# An antibody Fv against a helical face of a UVR domain protein

A histidine sits in the middle of the site, flanked by aliphatic side chains and basic residues on a mostly helical surface. The target is a UVR domain-containing protein from Eubacteriales, possibly a single domain of it, and the binder is an antibody Fv. All structures here are computed, and every outcome reflects a prediction about the interface rather than a measured affinity.

Target sequence: MRAKEKEDIRKRISAINTARIASFSAGGLPVKNMDEEKGFAVGQIRVLHREMKEAIKKEDYEGAALIRNTIQVWAKKLGEN

Starting design: VH: QVQLVQSGAEVKKPGSSVKVSCKASGGDFFLDVISWVRQAPGQGLEWMGWIQILWDKTNYAQKFQGRVIITADESSNTAYMELNSLKSEDTAVYYCAKLRVSQFTPNANWNLISFAIWGQGTMVTVSS VL: DIVLTQTPLSLPVSLGDQASISCRSSQSLLDSKGNNGLHWYLQKPGQSPKLLIYKASNRFSGVPDRFSGSGSGTDFTLKISRVEAEDLGVYFCSQGDSSGTFTFGAGTKLELK

Folding the sequences together gives this model.
Amino acid sequence: MRAKEKEDIRKRISAINTARIASFSAGGLPVKNMDEEKGFAVGQIRVLHREMKEAIKKEDYEGAALIRNTIQVWAKKLGEN
Amino acid sequence: QVQLVQSGAEVKKPGSSVKVSCKASGGDFFLDVISWVRQAPGQGLEWMGWIQILWDKTNYAQKFQGRVIITADESSNTAYMELNSLKSEDTAVYYCAKLRVSQFTPNANWNLISFAIWGQGTMVTVSS
Amino acid sequence: DIVLTQTPLSLPVSLGDQASISCRSSQSLLDSKGNNGLHWYLQKPGQSPKLLIYKASNRFSGVPDRFSGSGSGTDFTLKISRVEAEDLGVYFCSQGDSSGTFTFGAGTKLELK
């Protein structure tokens, strides 16, 4: 995979995750209680963890680092409660 | 509910290595912190180390630093503990245990964490 | 490392007795939020250890109410109000420090007289 293609993919993934984090932080998700909020955040971490493993497999270590940082933001939000 | 099932008993010669497995079922393995604790015959519990799987972060007791390697394979939901350069003093039952964590950042509140779920133990005998 | 000292090392009892086991820490286990990071386990003969009490005084799920934990800082006590045969075994206390290093007490063997 060429460096330009890797960068474009990373930018799209980062944008999606930034929007999801912002929506979660603002309370804009359609969740009814604290258990559903935790379940949603765990679900996001699970997806991101899989994406990080795929990035490492493809030797996209810069993309993996961005995903790891995003996981850390979700993990912090989950732990604040 | 999470269960931890360990590999079977082993008999080893001094100077060799042993690798004990710990298969987790239920839950989300990638979120687990798996610890290893051993118990020599008639003795107490001795913490060896843990792996925080999400971050691939390990922490080893100073006594075992340089001899123990703790790893995890997420594709099989299995943690491993490898102990090298075995001596007769390493004869013990080896337990894996899942730590009771509520924080998933690299720096959890470790001081509040207990060993909630234990495997059945693996006897490792080191003899000539 | 933080040292946990358990007393007594052996505690002979008759069924129905009250039992009391001490765990003393070389450093305070009380954190800035008022939690005590001291935990208790029971290992019955031939079995793996099982969590009994976490954070000094909280009974783990399924643990009978005849077990209670108390204490703060450096001095902690586990009490069994009426010992039953299933309570026999070795009791361990444990702690973890902020870096994730764990230690156990040497154990207290609860056994019949």
């Amino acid at each position: 995979m060429r460096a330009k293609e890797k960068e474009d993919i990373r930018k799209r993934i980062s944008a999606i995750n930034t929007a999801r984090i912002a929506s979660f932080s603002a309370g804009g998700l359609p969740v009814k209680n604290m258990d559903e909020e935790k379940g949603f955040a765990v679900g996001q971490i699970r997806v991101l963890h899989r994406e990080m493993k795929e990035a490492i497999k493809k030797e996209d270590y810069e993309g993996a680092a961005l995903i790891r940082n995003t996981i850390q933001v979700w993990a912090k939000k989950l732990g604040e409660n | 509910q999470v269960q931890l099932v360990q590999s079977g008993a082993e008999v080893k010669k001094p100077g060799s290595s042993v690798k004990v497995s710990c298969k987790a079922s239920g839950g989300d393995f990638f979120l687990d912190v798996i610890s290893w604790v051993r118990q020599a015959p008639g003795q107490g519990l001795e913490w060896m180390g843990w792996i925080q799987i999400l971050w691939d972060k390990t922490n080893y007791a100073q006594k075992f630093q340089g001899r123990v390697i703790i790893t995890a394979d997420e594709s099989s939901n299995t943690a491993y503990m490898e102990l090298n350069s075995l001596k007769s003093e390493d004869t013990a039952v080896y337990y894996c245990a899942k730590l009771r964590v509520s924080q998933f950042t690299p720096n959890a509140n470790w001081n509040l964490i207990s060993f909630a779920i234990w495997g059945q133990g693996t006897m490792v005998t080191v003899s000539s | 490392d933080i040292v946990l000292t358990q007393t007594p090392l052996s505690l002979p009892v008759s069924l129905g007795d009250q039992a009391s086991i001490s765990c003393r820490s070389s450093q305070s286990l009380l954190d800035s939020k008022g939690n005590n990071g001291l935990h208790w386990y029971l290992q019955k003969p031939g079995q793996s250890p099982k969590l009994l009490i976490y954070k000094a005084s909280n009974r783990f799920s399924g643990v009978p109410d005849r077990f209670s934990g108390s204490g703060s800082g450096t001095d902690f006590t586990l009490k069994i109000s009426r010992v039953e045969a299933e309570d026999l075994g070795v009791y361990f206390c444990s702690q973890g420090d902020s870096s994730g290093t764990f230690t156990f007490g040497a154990g207290t063997k609860l056994e019949l007289k």

H: and L: mark the heavy and light chains, and target residues have no prefix. Numbering is sequential along each chain. Each mutant is built on, and compared with, the incumbent, the best design so far.

At the start, H:Asp28 of CDR-H1 forms a salt bridge with Arg46, and H:Phe30 lies against Ile45, Arg46 and His49. In CDR-H2, H:Leu54 meets His49 and Ile71, while H:Trp55 covers Arg68, Ile71 and Gln72. Framework residue H:Glu74 hydrogen-bonds to His49 and pairs with Lys53. In CDR-H3, H:Phe104 rests on Leu78, and H:Thr105 on Ala75 and Lys76.

## The helical face from Val42 to Leu78

H:Pro106→Val comes out behind in the prediction. The CDR-H3 proline only grazes Gln72, and the mutant has no reliable pose, so the contacts offer no explanation.

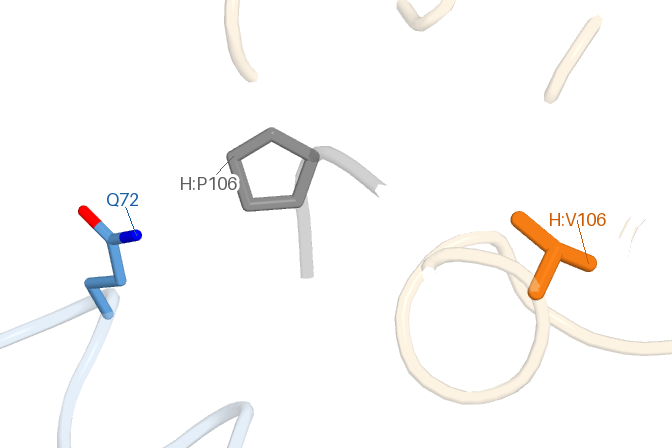
H:Pro106→Val near Gln72, overlaid on the incumbent's pose, with the old side chain gray, the new one orange and target residues blue. The close-ups each come from a single predicted structure, whose polar contacts are dashed; the discussion ignores those that don't recur across predictions.

With H:Trp55→Asp + H:Phe104→Arg + H:Thr105→Val, predicted affinity falls sharply. Charged groups replace the rings that covered Ile71 and Leu78, and the threonine beside Lys76 loses its hydroxyl. Lost nonpolar contact is a plausible cause, though the mutant cannot be placed with confidence.

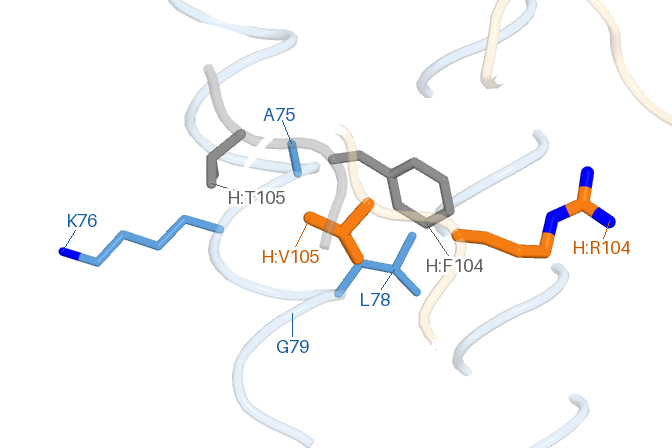
H:Phe104→Arg + H:Thr105→Val overlaid on the incumbent's pose, with Ala75, Lys76, Leu78 and Gly79.

H:Asp28→Glu + H:Phe30→Tyr + H:Pro106→Asn makes the modelled interaction much weaker. The edits lengthen the acid facing Arg46, add a hydroxyl to the ring against Ile45 and His49, and put an amide near Gln72. No dependable pose emerges to tell their effects apart.

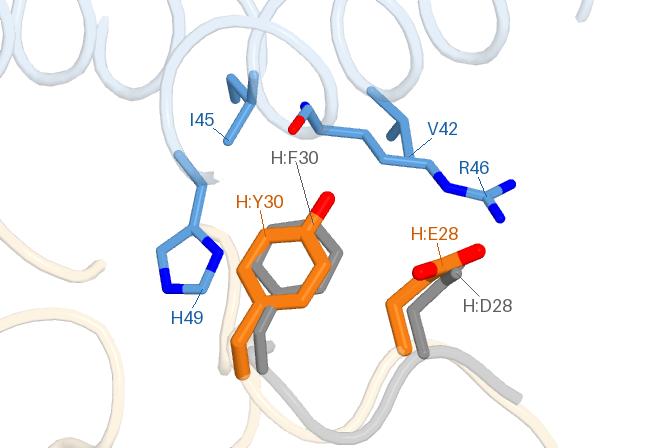
H:Phe30→Tyr + H:Asp28→Glu, with Val42, Ile45, Arg46 and His49.

H:Asp28→Ile + H:Leu31→Ile + H:Pro106→Asn comes out far behind in the prediction. Isoleucine cannot keep the salt bridge to Arg46, which may contribute, whereas the old leucine and proline made only marginal contact. The mutant's placement is uncertain.

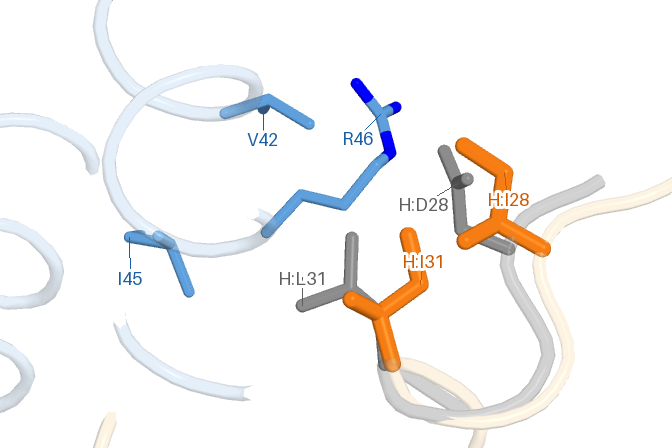
H:Asp28→Ile + H:Leu31→Ile overlaid on the incumbent's pose, with Val42, Ile45 and Arg46.

Predicted affinity falls with H:Phe30→Tyr + H:Trp55→Phe + H:Phe104→Val. The ring by His49 becomes more polar, and the side chains over Ile71 and Leu78 shrink. Without a trustworthy pose, the loss cannot be traced to any one of them.

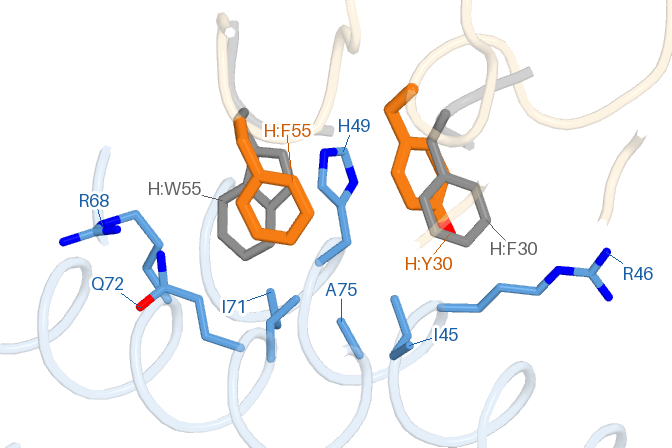
H:Trp55→Phe + H:Phe30→Tyr, with Ile45, Arg46, His49, Arg68, Ile71, Gln72 and Ala75.

For H:Trp55→Gln + H:Ser102→Arg + H:Phe104→Leu, the modelled interaction gets weaker. Glutamine lacks the indole's broad face, arginine adds bulk and charge where serine brushed Gly79, and leucine replaces the ring on Leu78. The pose is again unresolved, and the starting design remains the incumbent.

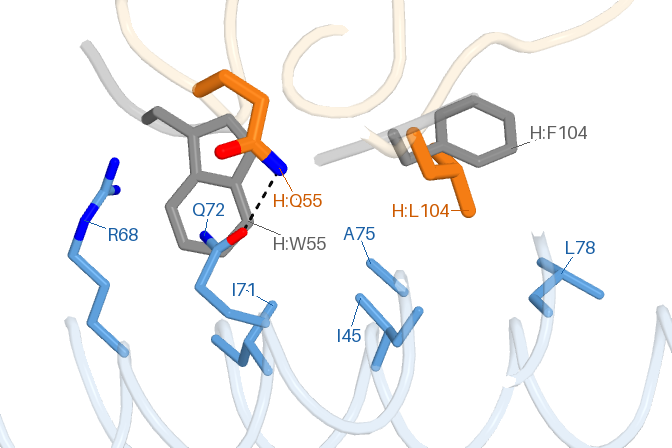
H:Trp55→Gln + H:Phe104→Leu, with Ile45, Arg68, Ile71, Gln72, Ala75 and Leu78.

## Around Arg68 and Arg46

H:Pro106→Glu comes out ahead in the prediction. Where proline hardly reached Gln72, glutamate forms a salt bridge with Arg68. Nearby, H:Gln103 gains a hydrogen bond to the Gly79 backbone and H:Phe104 settles against Ala75. Since valine fared worse here, the benefit probably comes from the reach and charge of the acid more than from removing proline. This mutant becomes the incumbent.

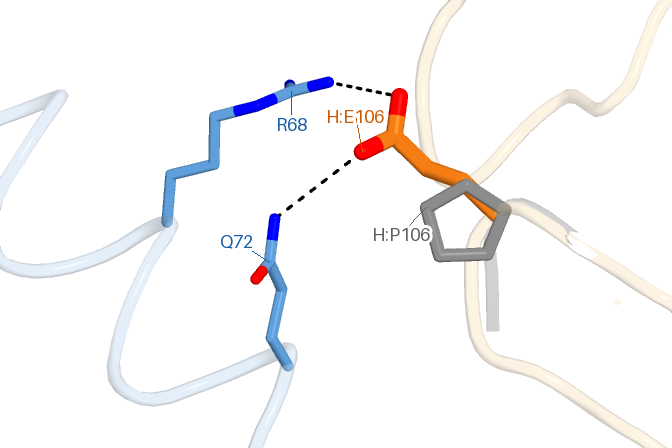
H:Pro106→Glu, with Arg68 and Gln72.

H:Asp28→Glu + H:Asn107→Asp + H:Ile113→Ala leaves predicted affinity about level. The longer acid keeps the Arg46 salt bridge and adds contact with Val42, while neither CDR-H3 position engages the target steadily, before or after. The H:Leu54 backbone gains a hydrogen bond to His49 and H:Phe104 reaches Asn81, but the new Gly79 and Ala75 contacts disappear. Gains and losses may cancel, and the incumbent stays.

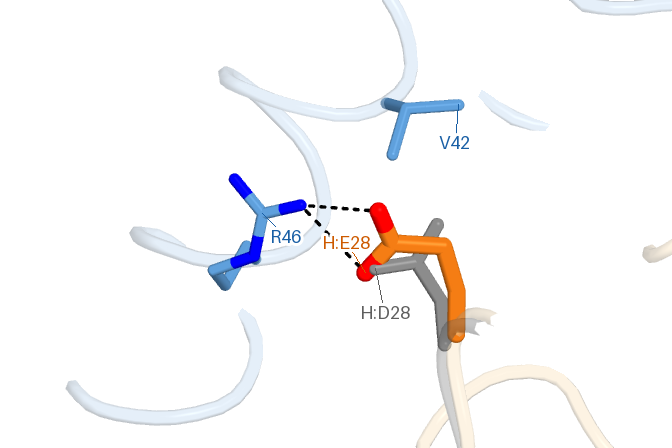
H:Asp28→Glu, with Val42 and Arg46.

The modelled interaction gets much weaker with H:Phe30→Ile + H:Trp55→Tyr + H:Thr105→Trp. Both aromatic residues on the helical face get smaller, and a bulky indole replaces the threonine against Ala75 and Lys76. Poor shape matching is a reasonable guess, but there is no firm pose to check.

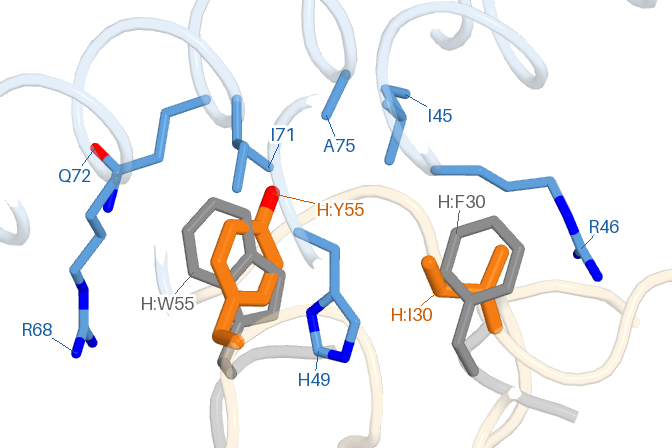
H:Phe30→Ile + H:Trp55→Tyr, with Ile45, Arg46, His49, Arg68, Ile71, Gln72 and Ala75.

With H:Asp28→Glu + H:Asn107→Asp + H:Ala108→Ile, predicted affinity rises. Glutamate again touches Val42 while pairing with Arg46, and H:Gln103 loses its bond to Gly79. Positions 107 and 108 make no lasting target contact. The earlier level mutant had H:Ile113→Ala in place of H:Ala108→Ile, so the difference may lie in how these residues shape CDR-H3. All three edits are carried forward.

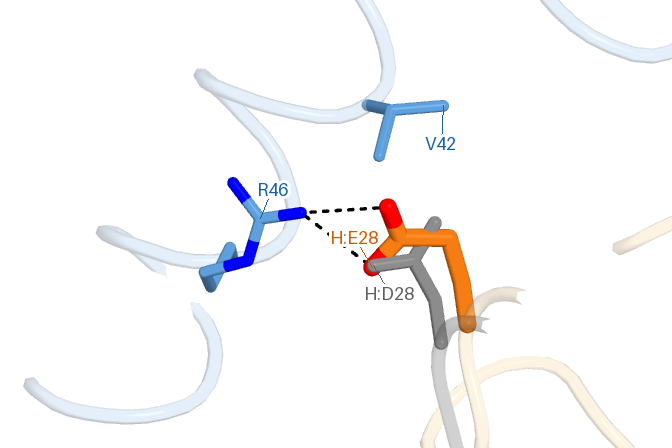
H:Asp28→Glu beside Val42 and Arg46.

## From Ala75 to Asn81

H:Asp32→Phe + H:Val33→Thr + H:Phe104→Val comes out behind in the prediction. The phenylalanine at 104 spanned Ala75, Leu78 and Gly79, and valine keeps only Ala75. H:Gln103 now lies against Gly79, and H:Glu106 hydrogen-bonds to Gln72. Neither edited CDR-H1 position holds a target contact, before or after.

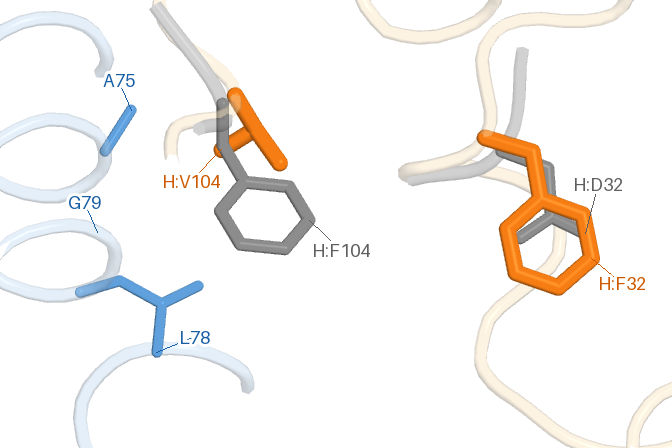
H:Phe104→Val + H:Asp32→Phe, with Ala75, Leu78 and Gly79.

H:Val33→Thr + H:Phe104→Val + H:Ile113→Ala makes the modelled interaction stronger. Valine again gives up Leu78 and Gly79, but now touches Asn81 as well as Ala75. The backbones of H:Leu31 and H:Val101 gain hydrogen bonds to Asn81, and H:Arg100 forms a salt bridge with Glu80. Positions 33 and 113 stay off the target.

The smaller side chain may make room for the target's terminal loop. It cannot be the whole story, because the previous mutant also had it, together with H:Asp32→Phe and the original H:Ile113. All three edits join the incumbent.

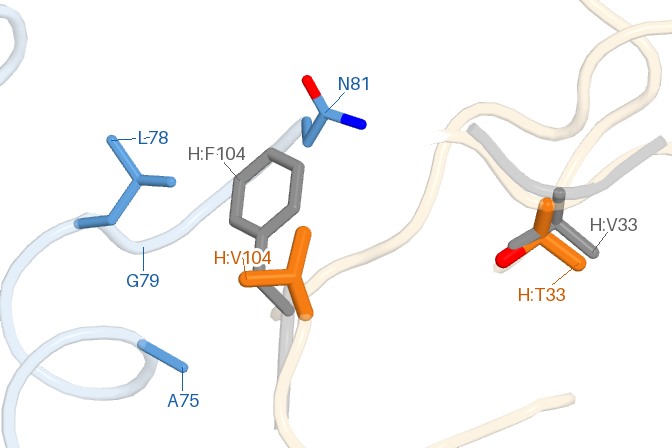
H:Phe104→Val + H:Val33→Thr, with Ala75, Leu78, Gly79 and Asn81.

Predicted affinity falls steeply with H:Glu28→Asn + H:Val101→Thr + H:Ser102→Thr. The neutral amide trades the Arg46 salt bridge for a hydrogen bond and leaves Val42. At 101, threonine retains only a glancing contact with Asn81, without valine's backbone bond, though the threonine at 102 still bonds to the Glu80 backbone. The links from H:Leu31 and H:Val104 to Asn81 go too, as does the H:Arg100 salt bridge. Damage at both ends of the site probably adds up.

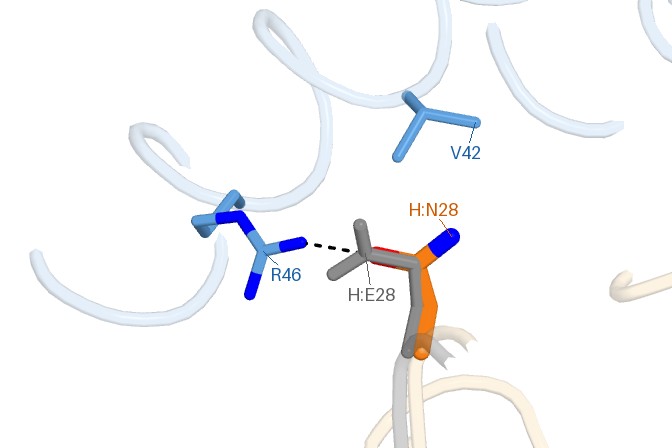
H:Glu28→Asn, with Val42 and Arg46.

H:Asp32→Phe + H:Val104→Phe + H:Asn111→Ser comes out far behind in the prediction. The restored ring at 104 touches Leu78 and Asn81 but not Ala75. Position 32 loses its faint contact with Asn81, and 111 remains out of contact. H:Leu31 loses its bond to Asn81 and H:Val101 its packing there, suggesting that added bulk unsettles the terminal loop.

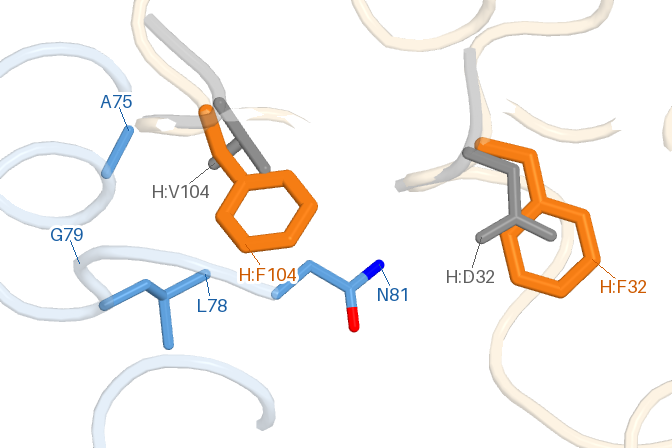
H:Val104→Phe + H:Asp32→Phe, with Ala75, Leu78, Gly79 and Asn81.

## The patch around Ile45, His49 and Ile71

With H:Phe30→Tyr, the modelled interaction gets much weaker. The ring keeps Ile45, Arg46 and His49, the tyrosine adds hydrogen bonds to the backbone of Val42 and Arg46, and H:Val104 reaches Leu78. However, H:Leu54 loses Ile71. Helical backbone groups usually have partners already, so the new bonds may not repay burying a hydroxyl and disturbing nearby packing. The same edit may have hurt the earlier mutants that carried it.

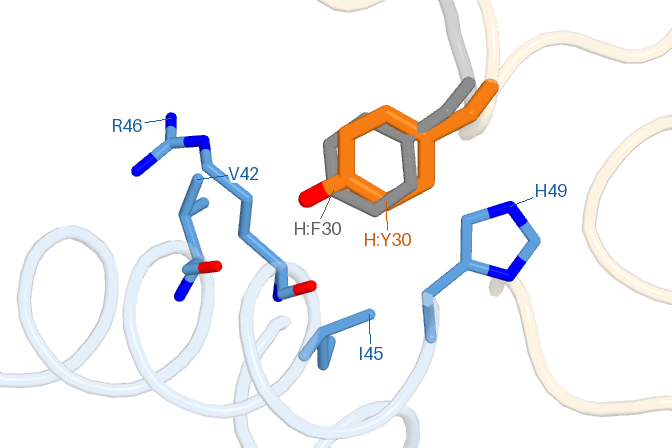
H:Phe30→Tyr, with Val42, Ile45, Arg46 and His49.

H:Trp55→Glu + H:Lys98→Leu + H:Val101→Gln brings a large fall in predicted affinity. Glutamate could in principle pair with Arg68, but cannot cover Ile71 as the indole does. The other edits replace a lysine that skims Asn81 and a valine that lies against it. No credible pose results, so the cause stays open.

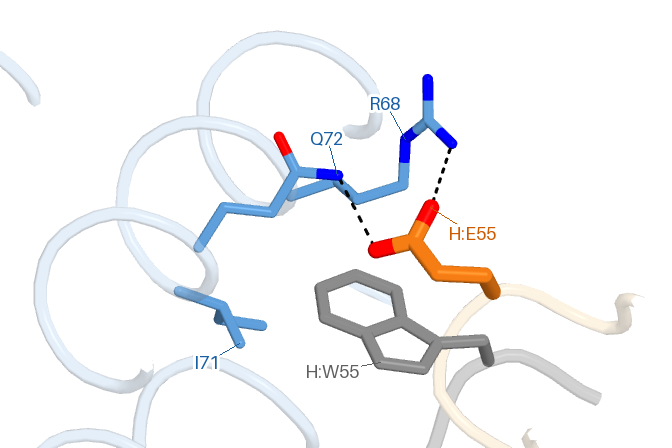
H:Trp55→Glu, with Arg68, Ile71 and Gln72.

## What this target wants

The best design overall carries H:Asp28→Glu + H:Val33→Thr + H:Phe104→Val + H:Pro106→Glu + H:Asn107→Asp + H:Ala108→Ile + H:Ile113→Ala. It comes out far ahead of the start in the prediction, with a confidently modelled interface made by the heavy chain.

Final design: VH: QVQLVQSGAEVKKPGSSVKVSCKASGGEFFLDTISWVRQAPGQGLEWMGWIQILWDKTNYAQKFQGRVIITADESSNTAYMELNSLKSEDTAVYYCAKLRVSQVTEDINWNLASFAIWGQGTMVTVSS VL: DIVLTQTPLSLPVSLGDQASISCRSSQSLLDSKGNNGLHWYLQKPGQSPKLLIYKASNRFSGVPDRFSGSGSGTDFTLKISRVEAEDLGVYFCSQGDSSGTFTFGAGTKLELK

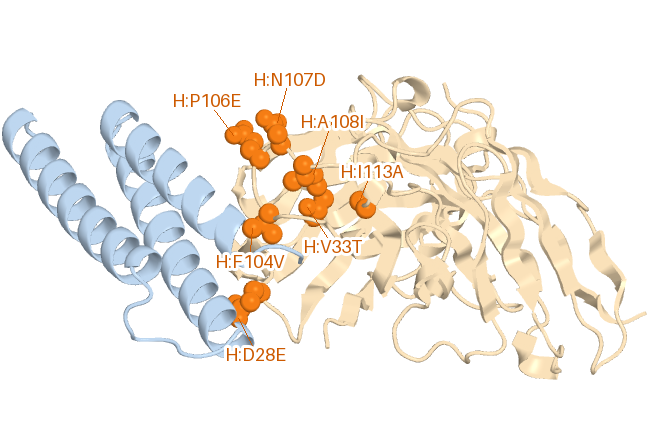
The whole final complex, with the target pale blue, the binder pale orange and side chains that differ from the start as orange spheres.

The predictions favor a nonpolar center, with H:Phe30 and H:Leu54 against Ile45 and His49, and H:Trp55 across Arg68, Ile71 and Gln72. Around it they favor acids facing the target's basic residues: H:Glu28 at Arg46, the unedited H:Glu74 at Lys53, and H:Glu106 at Arg68. Only the last is shown to help as a lone edit.

Toward the C-terminus, the favored arrangement has compact H:Val104 and H:Thr105 on Ala75, H:Arg100 paired with Glu80, and backbone hydrogen bonds from H:Leu31, H:Val101 and H:Ser102 to Glu80 or Asn81. These terminal residues could behave differently if the natural chain continues.

The clearest thing to avoid is tyrosine at H:30, despite its extra hydrogen bonds. The predictions also disfavor every mutant that replaces H:Trp55, removes the charge at H:28, puts phenylalanine at H:32 or alters H:Val101, although those edits always come with others.